Editing a minibinder against a SKP1-like protein

The target is a SKP1-like protein from Pentapetalae.

Target sequence: MIVLRSSDGETFEVDEAVALESPTIKHMIEDDCTDTSISLPNVTSKILVKVIEYCKRHVEVPKAEDKTAEVDLKTFDAEFVKVDQSTLYDLMLAANYLNIKSLLDLTCQTVADMIKGKTPEEISKTFDIKDDLTPEEEEEFRRENAWAFE

Starting binder: RRYRRLIRKAYRLSKKDGTEETKEQVQEIQAEAEELAKEGTKYSRLVFMIVMAFAYLFRKRNQ

The predicted pose of the binder on its target:
């Protein structure tokens, strides 16, 4: 059993196989031979719970190799990313930090579906992205990007 | 100043062929987005997600 500690101090005890779904956690375990808790300062307990749930579900499915298990896993993944934008960001950041490729791909595909076929300007409008530009810099930015859309 | 430029750069890179130069540029833009995300602002987080998605689309399209 491996003990994971979130950024807000909550601890989670998980099977080693689940923890090893993250190459980053694997590296931390190998560097710390004491088997003490592994601190994850960039992952809140809210997000860590979700990451652990994902890893538990996915570590079990390869053993099953069952058609029903494959459909269930696809259904699980689809429901897993039905979250608000803030949670989706946190999951992507956590997957990137922990090097959990399948979770990173899942969250990236979700965002990719949202932006597919859109120009950078359309994307900025869709997500209401406001630059930190001064009014003068904002005007220059608009003129600079006009050529990209003609 | 940085947000729209990164999105535009990631967008253009996602349309290019998978040369080794382009692959390196995609890795560089991902690193830039990761650094930007450390600021923790609403827009830096959105830019991070968008850049990572374009990098993902590049890899998927070219593999």
């Amino acid at each position: 059993m491996i003990v994971l500690r979130s950024s807000d101090g909550e601890t989670f005890e998980v099977d080693e196989a689940v923890a090893l779904e993250s190459p980053t956690i694997k590296h931390m375990i190998e560097d710390d031979c004491t088997d003490t808790s592994i601190s994850l300062p960039n992952v809140t307990s809210k997000i860590l719970v979700k990451v652990i749930e994902y890893c538990k579900r996915h570590v079990e499915v390869p053993k099953a190799e069952d058609k029903t298990a494959e459909v269930d896993l696809k259904t699980f993944d689809a429901e897993f990313v039905k979250v608000d934008q803030s949670t989706l960001y946190d999951l992507m950041l956590a997957a990137n930090y922990l090097n959990i490729k399948s979770l990173l791909d899942l969250t990236c595909q979700t965002v990719a579906d949202m932006i597919k076929g859109k120009t950078p300007e359309e994307i900025s409008k869709t997500f209401d992205i406001k630059d930190d530009l001064t009014p003068e810099e904002e005007e220059e930015f608009r003129r600079e990007n006009a050529w990209a859309f003609e | 100043r940085r947000y729209r430029r990164l999105i535009r750069k990631a967008y253009r890179l996602s349309k290019k062929d998978g040369t080794e130069e382009t692959k390196e540029q995609v890795q560089e833009i991902q690193a830039e987005a990761e650094e930007l995300a450390k600021e923790g602002t609403k827009y830096s987080r959105l830019v991070f997600m968008i850049v990572m998605a374009f990098a993902y689309l590049f890899r998927k399209r070219n593999q």

All structures and binding effects described here are computed predictions, not experimental findings.

1. Will the target be bound less tightly after R1K and Y56I than by the starting design, our first reference? Yes, less tightly, the prediction says. Binder Tyr56, on helix 3, lies against target Asp105, Cys108 and Gln109 and hydrogen-bonds to Gln109. The shorter, nonpolar Ile56 loses Gln109, while Lys1 touches target Asp132 without the former backbone hydrogen bond. Either loss could matter.

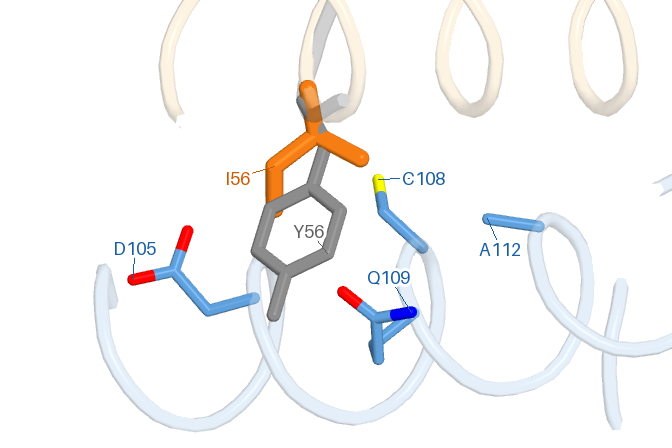
Y56I beside target Asp105, Cys108, Gln109 and Ala112, with the old side chain gray, the new one orange and target residues blue. Each close-up shows one of several predicted models, with close polar atoms joined by dashes; the text goes by what most predictions agree on, which may be fewer bonds.

2. If R12I and Y56R were adopted, would they be worth keeping? No, predicted binding declines. Arg56 keeps the hydrogen bond to target Gln109 and forms a salt bridge with Asp105, and Ile12, on helix 1, settles against target Phe141, Asn145 and Trp147. These gains do not explain the decline, though the missing aromatic ring at binder position 56 might.

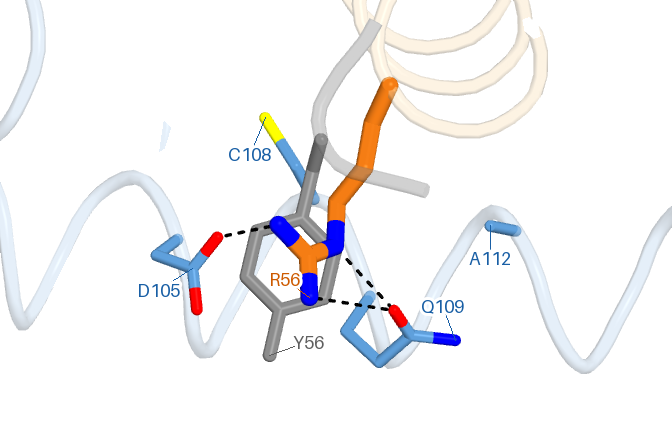
Y56R with target Asp105, Cys108, Gln109 and Ala112.

3. Do R2K and A53D make the binder bind better? No, predicted binding is far worse, and the binder cannot be placed reliably. Binder Arg2 only grazes the target in the reference, whereas Ala53 sits against target Val111 and Ala112. Pushing a larger, charged group into that nonpolar spot is the likelier cause.

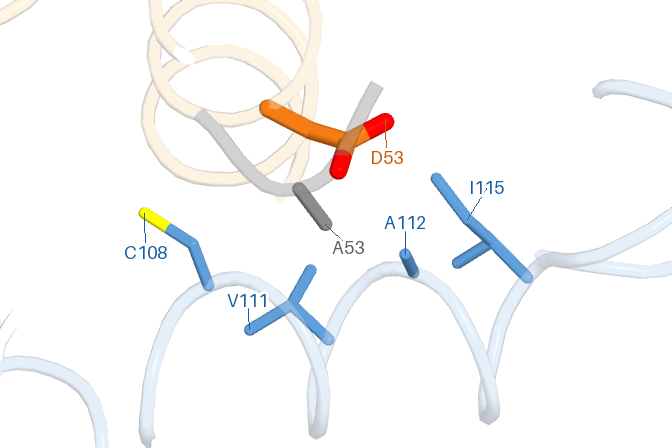
A53D among target Cys108, Val111, Ala112 and Ile115.

4. Will the target be held less tightly after R2V and L46F? Yes, the modelled hold is weaker. Binder Leu46, on helix 3, touches target Gln85, Phe127 and Ile129, whereas Phe46 meets Ile123 and Phe127. Val2 makes no lasting contact. The binder shifts, perhaps to accommodate the ring, and its Arg4 loses a salt bridge to target Asp131.

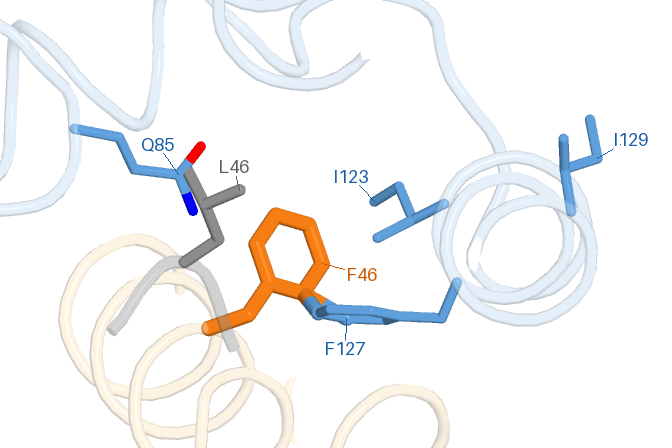
L46F near target Gln85, Ile123, Phe127 and Ile129.

5. Would L46V and M49R be worth keeping? No, computed binding declines with them. Binder Met49 nestles among target Gln85, Leu88, Tyr89, Met92 and Val111. Arg49 hydrogen-bonds to Gln85 but loses Leu88, and its charge probably suits this largely hydrophobic pocket poorly. Binder Val46 also falls short of target Gln85, so both edits may contribute.

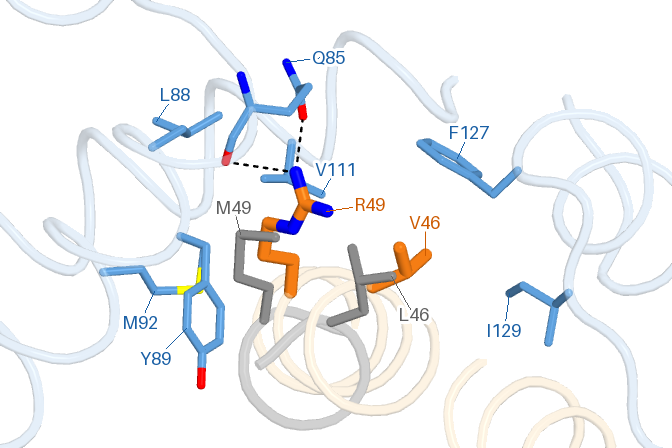
M49R and L46V with target Gln85, Leu88, Tyr89, Met92, Val111, Phe127 and Ile129.

6. Do E34R and R45Q improve binding? Yes, predicted binding goes up, and this design becomes the reference. On helix 2, Arg34 trades the glutamate's hydrogen bond to target Asn96 for contact with Leu93. On helix 3, Gln45 stays against target Tyr89 but gives up a hydrogen bond to Ser86 and a salt bridge with Asp90. Better seating overall may outweigh those losses, as the backbone of binder Lys42 now bonds to target Gln85 and binder Ile50 reaches target Ile115.

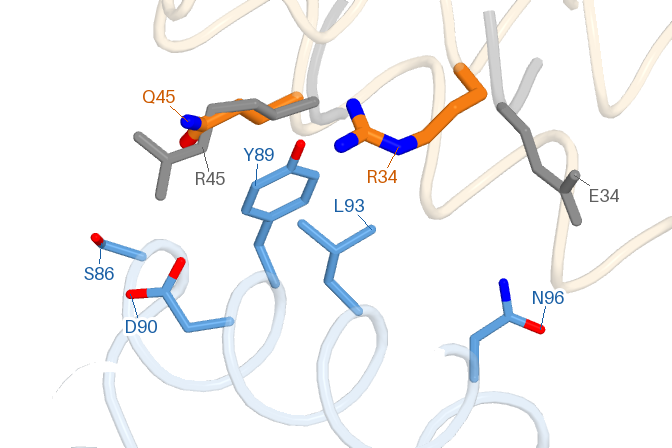
R45Q and E34R beside target Ser86, Tyr89, Asp90, Leu93 and Asn96.

7. Will the target be bound less tightly after R1G and Y3A? No, about equally tightly in the prediction, so the reference stands. Binder Arg1's backbone hydrogen bond to target Asp131 and Tyr3's packing against target Ile129 both fade to glancing contacts. Neither N-terminal side chain appears essential.

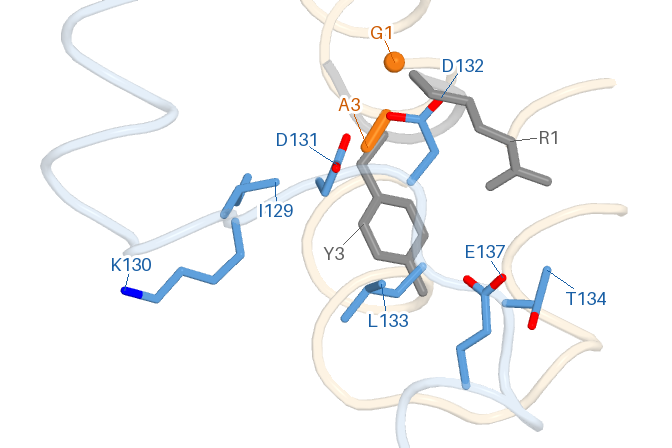
R1G and Y3A near target Ile129, Lys130, Asp131 and Asp132.

8. If Y11K and R34N were adopted, would they be worth keeping? No, modelled binding declines. Lys11, on helix 1, retains the tyrosine's contact with target Pro120 and adds a hydrogen bond to the backbone of Lys118. Binder Asn34, however, loses target Leu93 and finds no stable partner. The new bond may not make up for this and for bonds lost elsewhere.

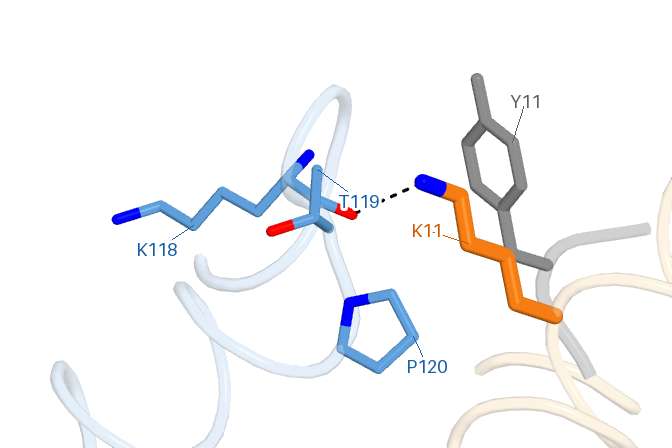
Y11K beside target Lys118, Thr119 and Pro120.

9. Do F54E and L57P make the binder bind better? No, it is predicted to bind far worse, with no dependable bound arrangement. In the reference, binder Phe54 covers target Ile115 and Ile123, and binder Leu57 rests on target Ala112. Glutamate would bring charge to a hydrophobic patch and proline could disrupt helix 3, but this step cannot separate the two effects.

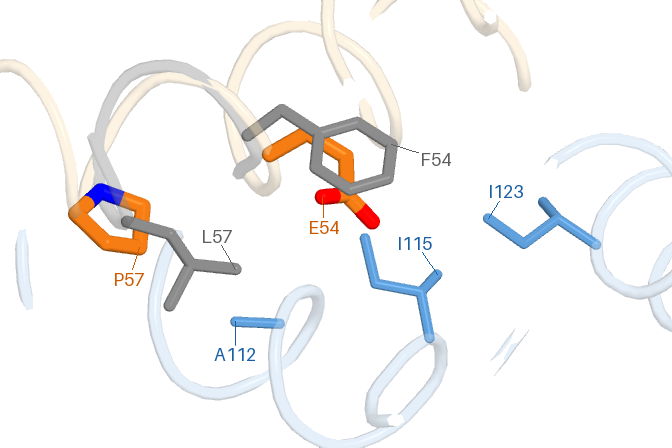
F54E and L57P laid onto the earlier design's pose, with target Ala112, Ile115 and Ile123.

10. Will Y56A and K60N loosen the hold on the target? Yes, greatly, according to the prediction, which yields no convincing complex. Binder Tyr56 and Lys60 both hydrogen-bond to target Gln109 in the reference. Shortening them plausibly removes those bonds along with the ring's packing against target Asp105 and Cys108.

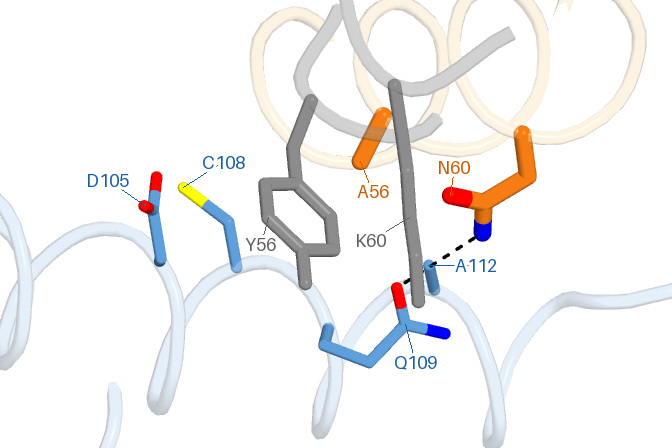
Y56A and K60N with target Asp105, Cys108, Gln109 and Ala112.

11. Would F48I and L57F be worth adopting? No, predicted binding falls steeply, and the binder's placement becomes uncertain. Binder Phe48 spans target Tyr89, Met92 and Leu93, while Leu57 meets target Ala112. Both replacements remain hydrophobic, so shape is the likely issue: isoleucine may cover too little, or phenylalanine may crowd its site.

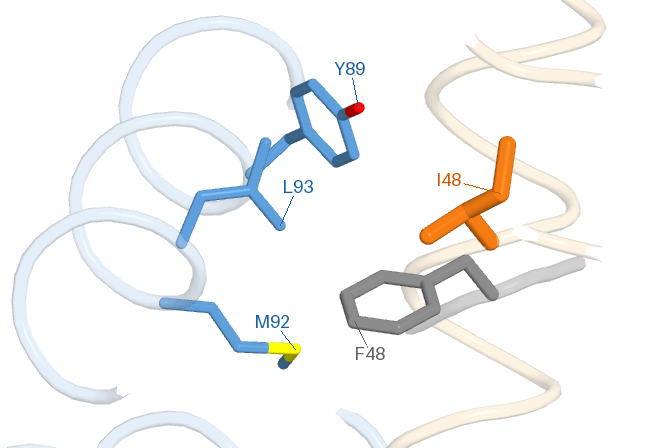
F48I against target Tyr89, Met92 and Leu93.

12. Do R2N and Q45W strengthen binding? No, computed binding is much weaker. Asn2 loses the arginine's salt bridge to target Asp132, and Trp45, for all its bulk, touches only target Tyr89, as glutamine does. Binder Lys42 and Leu46 also lose target Gln85, which suggests that the large ring disturbs its neighbours.

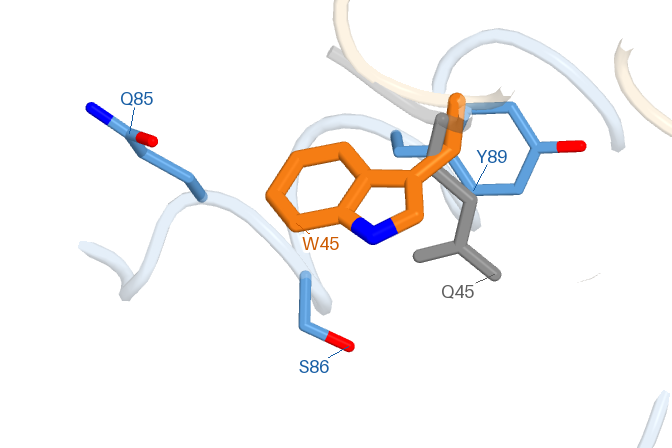
Q45W near target Gln85, Ser86 and Tyr89.

13. Will the target be bound less tightly after L46Q and F48I? Yes, far less tightly in the model. Binder Ile48 keeps target Tyr89 but loses Met92 and Leu93, and the polar Gln46 loses target Gln85 while still facing nonpolar Phe127 and Ile129. Together with step 11, this suggests that binder position 48 needs a ring's reach, although F48I is not isolated in either step.

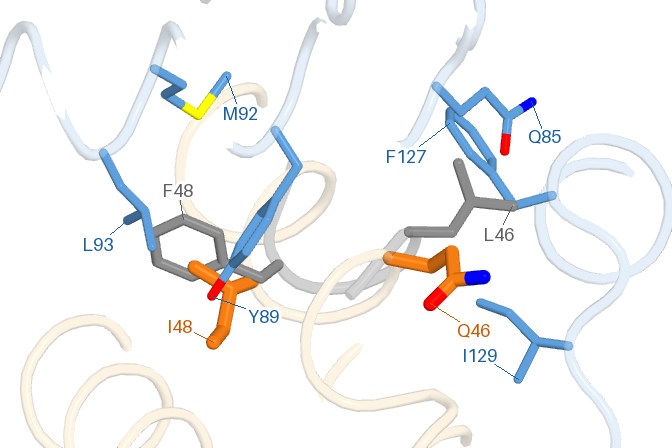
L46Q and F48I with target Gln85, Tyr89, Met92, Leu93, Phe127 and Ile129.

14. If Y43E and Y56A were adopted, would they be worth keeping? No, predicted binding declines sharply. Binder Tyr43, early in helix 3, lies against target Asp128 and Ile129 and bonds to the Asp128 backbone, whereas Glu43 merely brushes target Lys130. Ala56 only skims target Gln109 and Ala112. The helix seems to lose its grip at both ends.

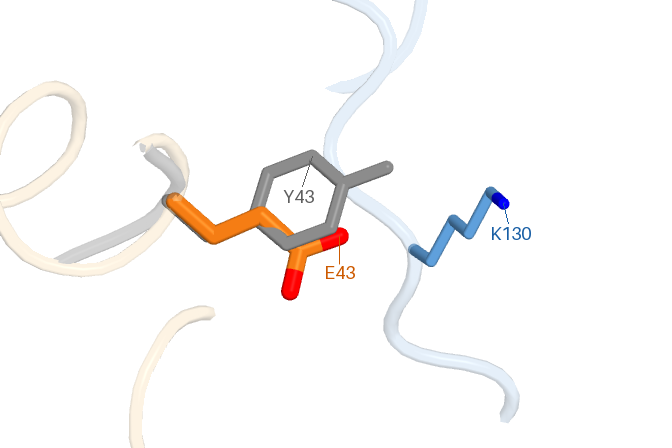
Y43E near target Lys130, with the old binder laid onto the new pose.

15. Do R1G and F48W make the binder bind better? Yes, modelled binding goes up, and both edits enter the reference. Trp48 meets the same target residues as phenylalanine, Tyr89, Met92 and Leu93, and its broader ring may cover them more fully. Gly1 keeps the backbone hydrogen bond to target Asp131, and the backbones of binder Arg2 and Tyr3 now bond there too, so either edit could be helping.

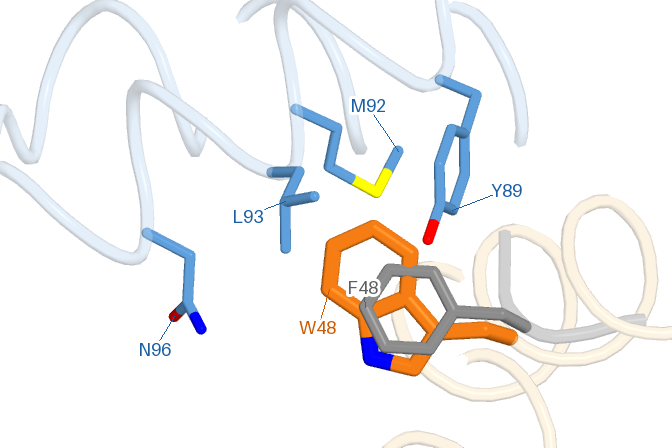
F48W beside target Tyr89, Met92, Leu93 and Asn96.

16. Will the target be held less tightly after R4K and R34P? Yes, the predicted hold is far weaker. Lys4 preserves the arginine's contacts with target Asp131 and adds Ser124. Pro34 loses both a hydrogen bond to target Tyr89 and the contact with Leu93. Since proline can also distort helix 2, it is the stronger suspect.

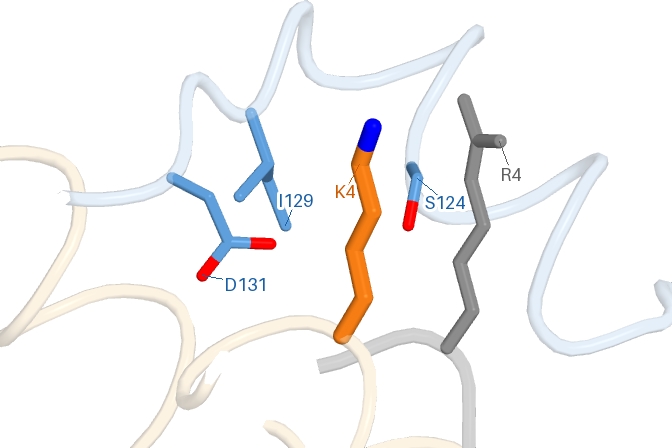
R4K with target Ser124, Ile129 and Asp131.

17. Would Y43S and L46A be worth keeping? Yes, computed binding improves, and the pair joins the reference. Ser43 hydrogen-bonds to the target backbone at Lys130 instead of Asp128, and Ala46 keeps target Phe127 while giving up Gln85 and Ile129. The smaller side chains may let the target's loop settle against helix 1: binder Arg4 gains a bond to the backbone of target Ile129 and a salt bridge with Asp131, and binder Ile7 now touches Ile129.

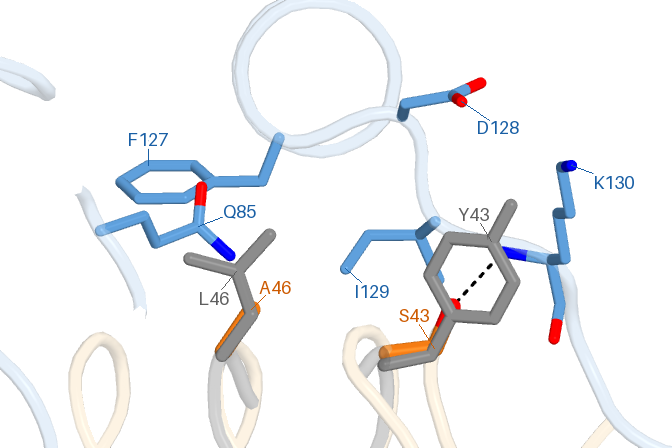
Y43S and L46A near target Gln85, Phe127, Asp128, Ile129 and Lys130.

18. Do Q45I and A46L improve binding? No, it is predicted to be far worse. Ile45 adds contact with target Leu93, and Leu46 with target Tyr89 and Ile129. Yet binder Arg4 and Ile7 lose their hold on Ile129, and binder Arg34 loses its hydrogen bond to Tyr89. The added hydrophobic bulk may displace more useful interactions.

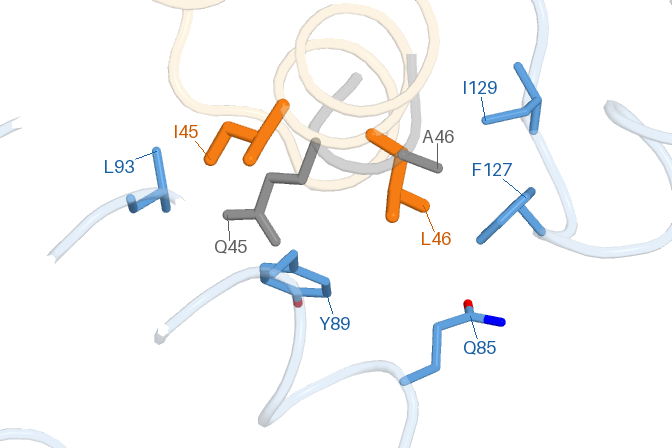
A46L and Q45I with target Gln85, Tyr89, Leu93, Phe127 and Ile129.

19. Will the target be bound less tightly after R2N and R8M? No, predicted binding is about the same, and the reference is retained. Asn2 gives up backbone bonds to target Asp131 and Asp132 and the Asp132 salt bridge. Met8, on helix 1, stays on target Pro120 and exchanges a salt bridge with Glu121 for contact with Phe141, Asn145 and Ala148. The gains and losses may cancel.

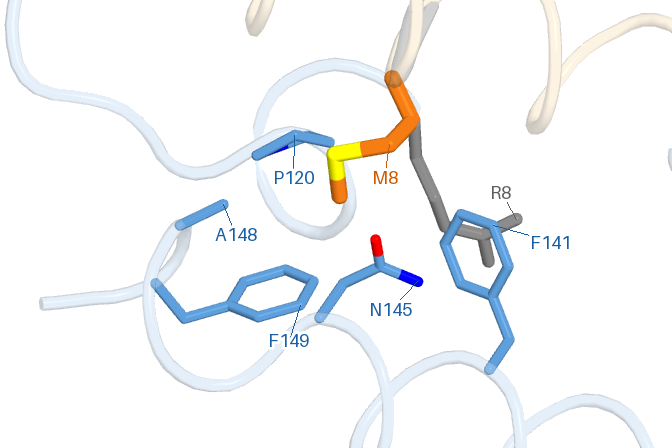
R8M near target Pro120, Phe141, Asn145 and Ala148, with the old binder laid onto the new pose.

The best design is the reference from step 17, which carries R1G, E34R, Y43S, R45Q, L46A and F48W. It is predicted to bind far better than the start, with a confidently modelled interface.

Final binder: GRYRRLIRKAYRLSKKDGTEETKEQVQEIQAEARELAKEGTKSSQAVWMIVMAFAYLFRKRNQ

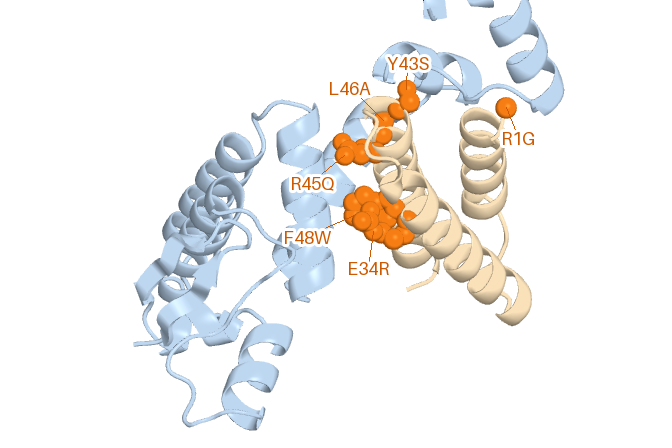
The whole final complex, with the target pale blue, the binder pale orange and side chains that differ from the start as orange spheres.

For this target, the predictions favor an interface carried by a hydrophobic face on binder helix 3. That means a broad aromatic ring at position 48 for target Tyr89, Met92 and Leu93, nonpolar side chains at binder positions 49, 50, 52, 54 and 57, and a small one at 53. Binder Tyr56 and Lys60 supply hydrogen bonds to target Gln109, and every variant lacking that tyrosine fares worse.

Around this core, the favored binder pairs are Arg34 with Gln45, beside target Tyr89, and the small Ser43 with Ala46, which appear to leave room for helix 1 and the N-terminus to engage target Ile129 to Asp132. Because the edits come in pairs, single-residue preferences remain inferences. With that caution, the predictions argue against charge at binder positions 49, 53 and 54, hydrophobic bulk at 45, loss of the rings at 48 and 56, and proline within the helices.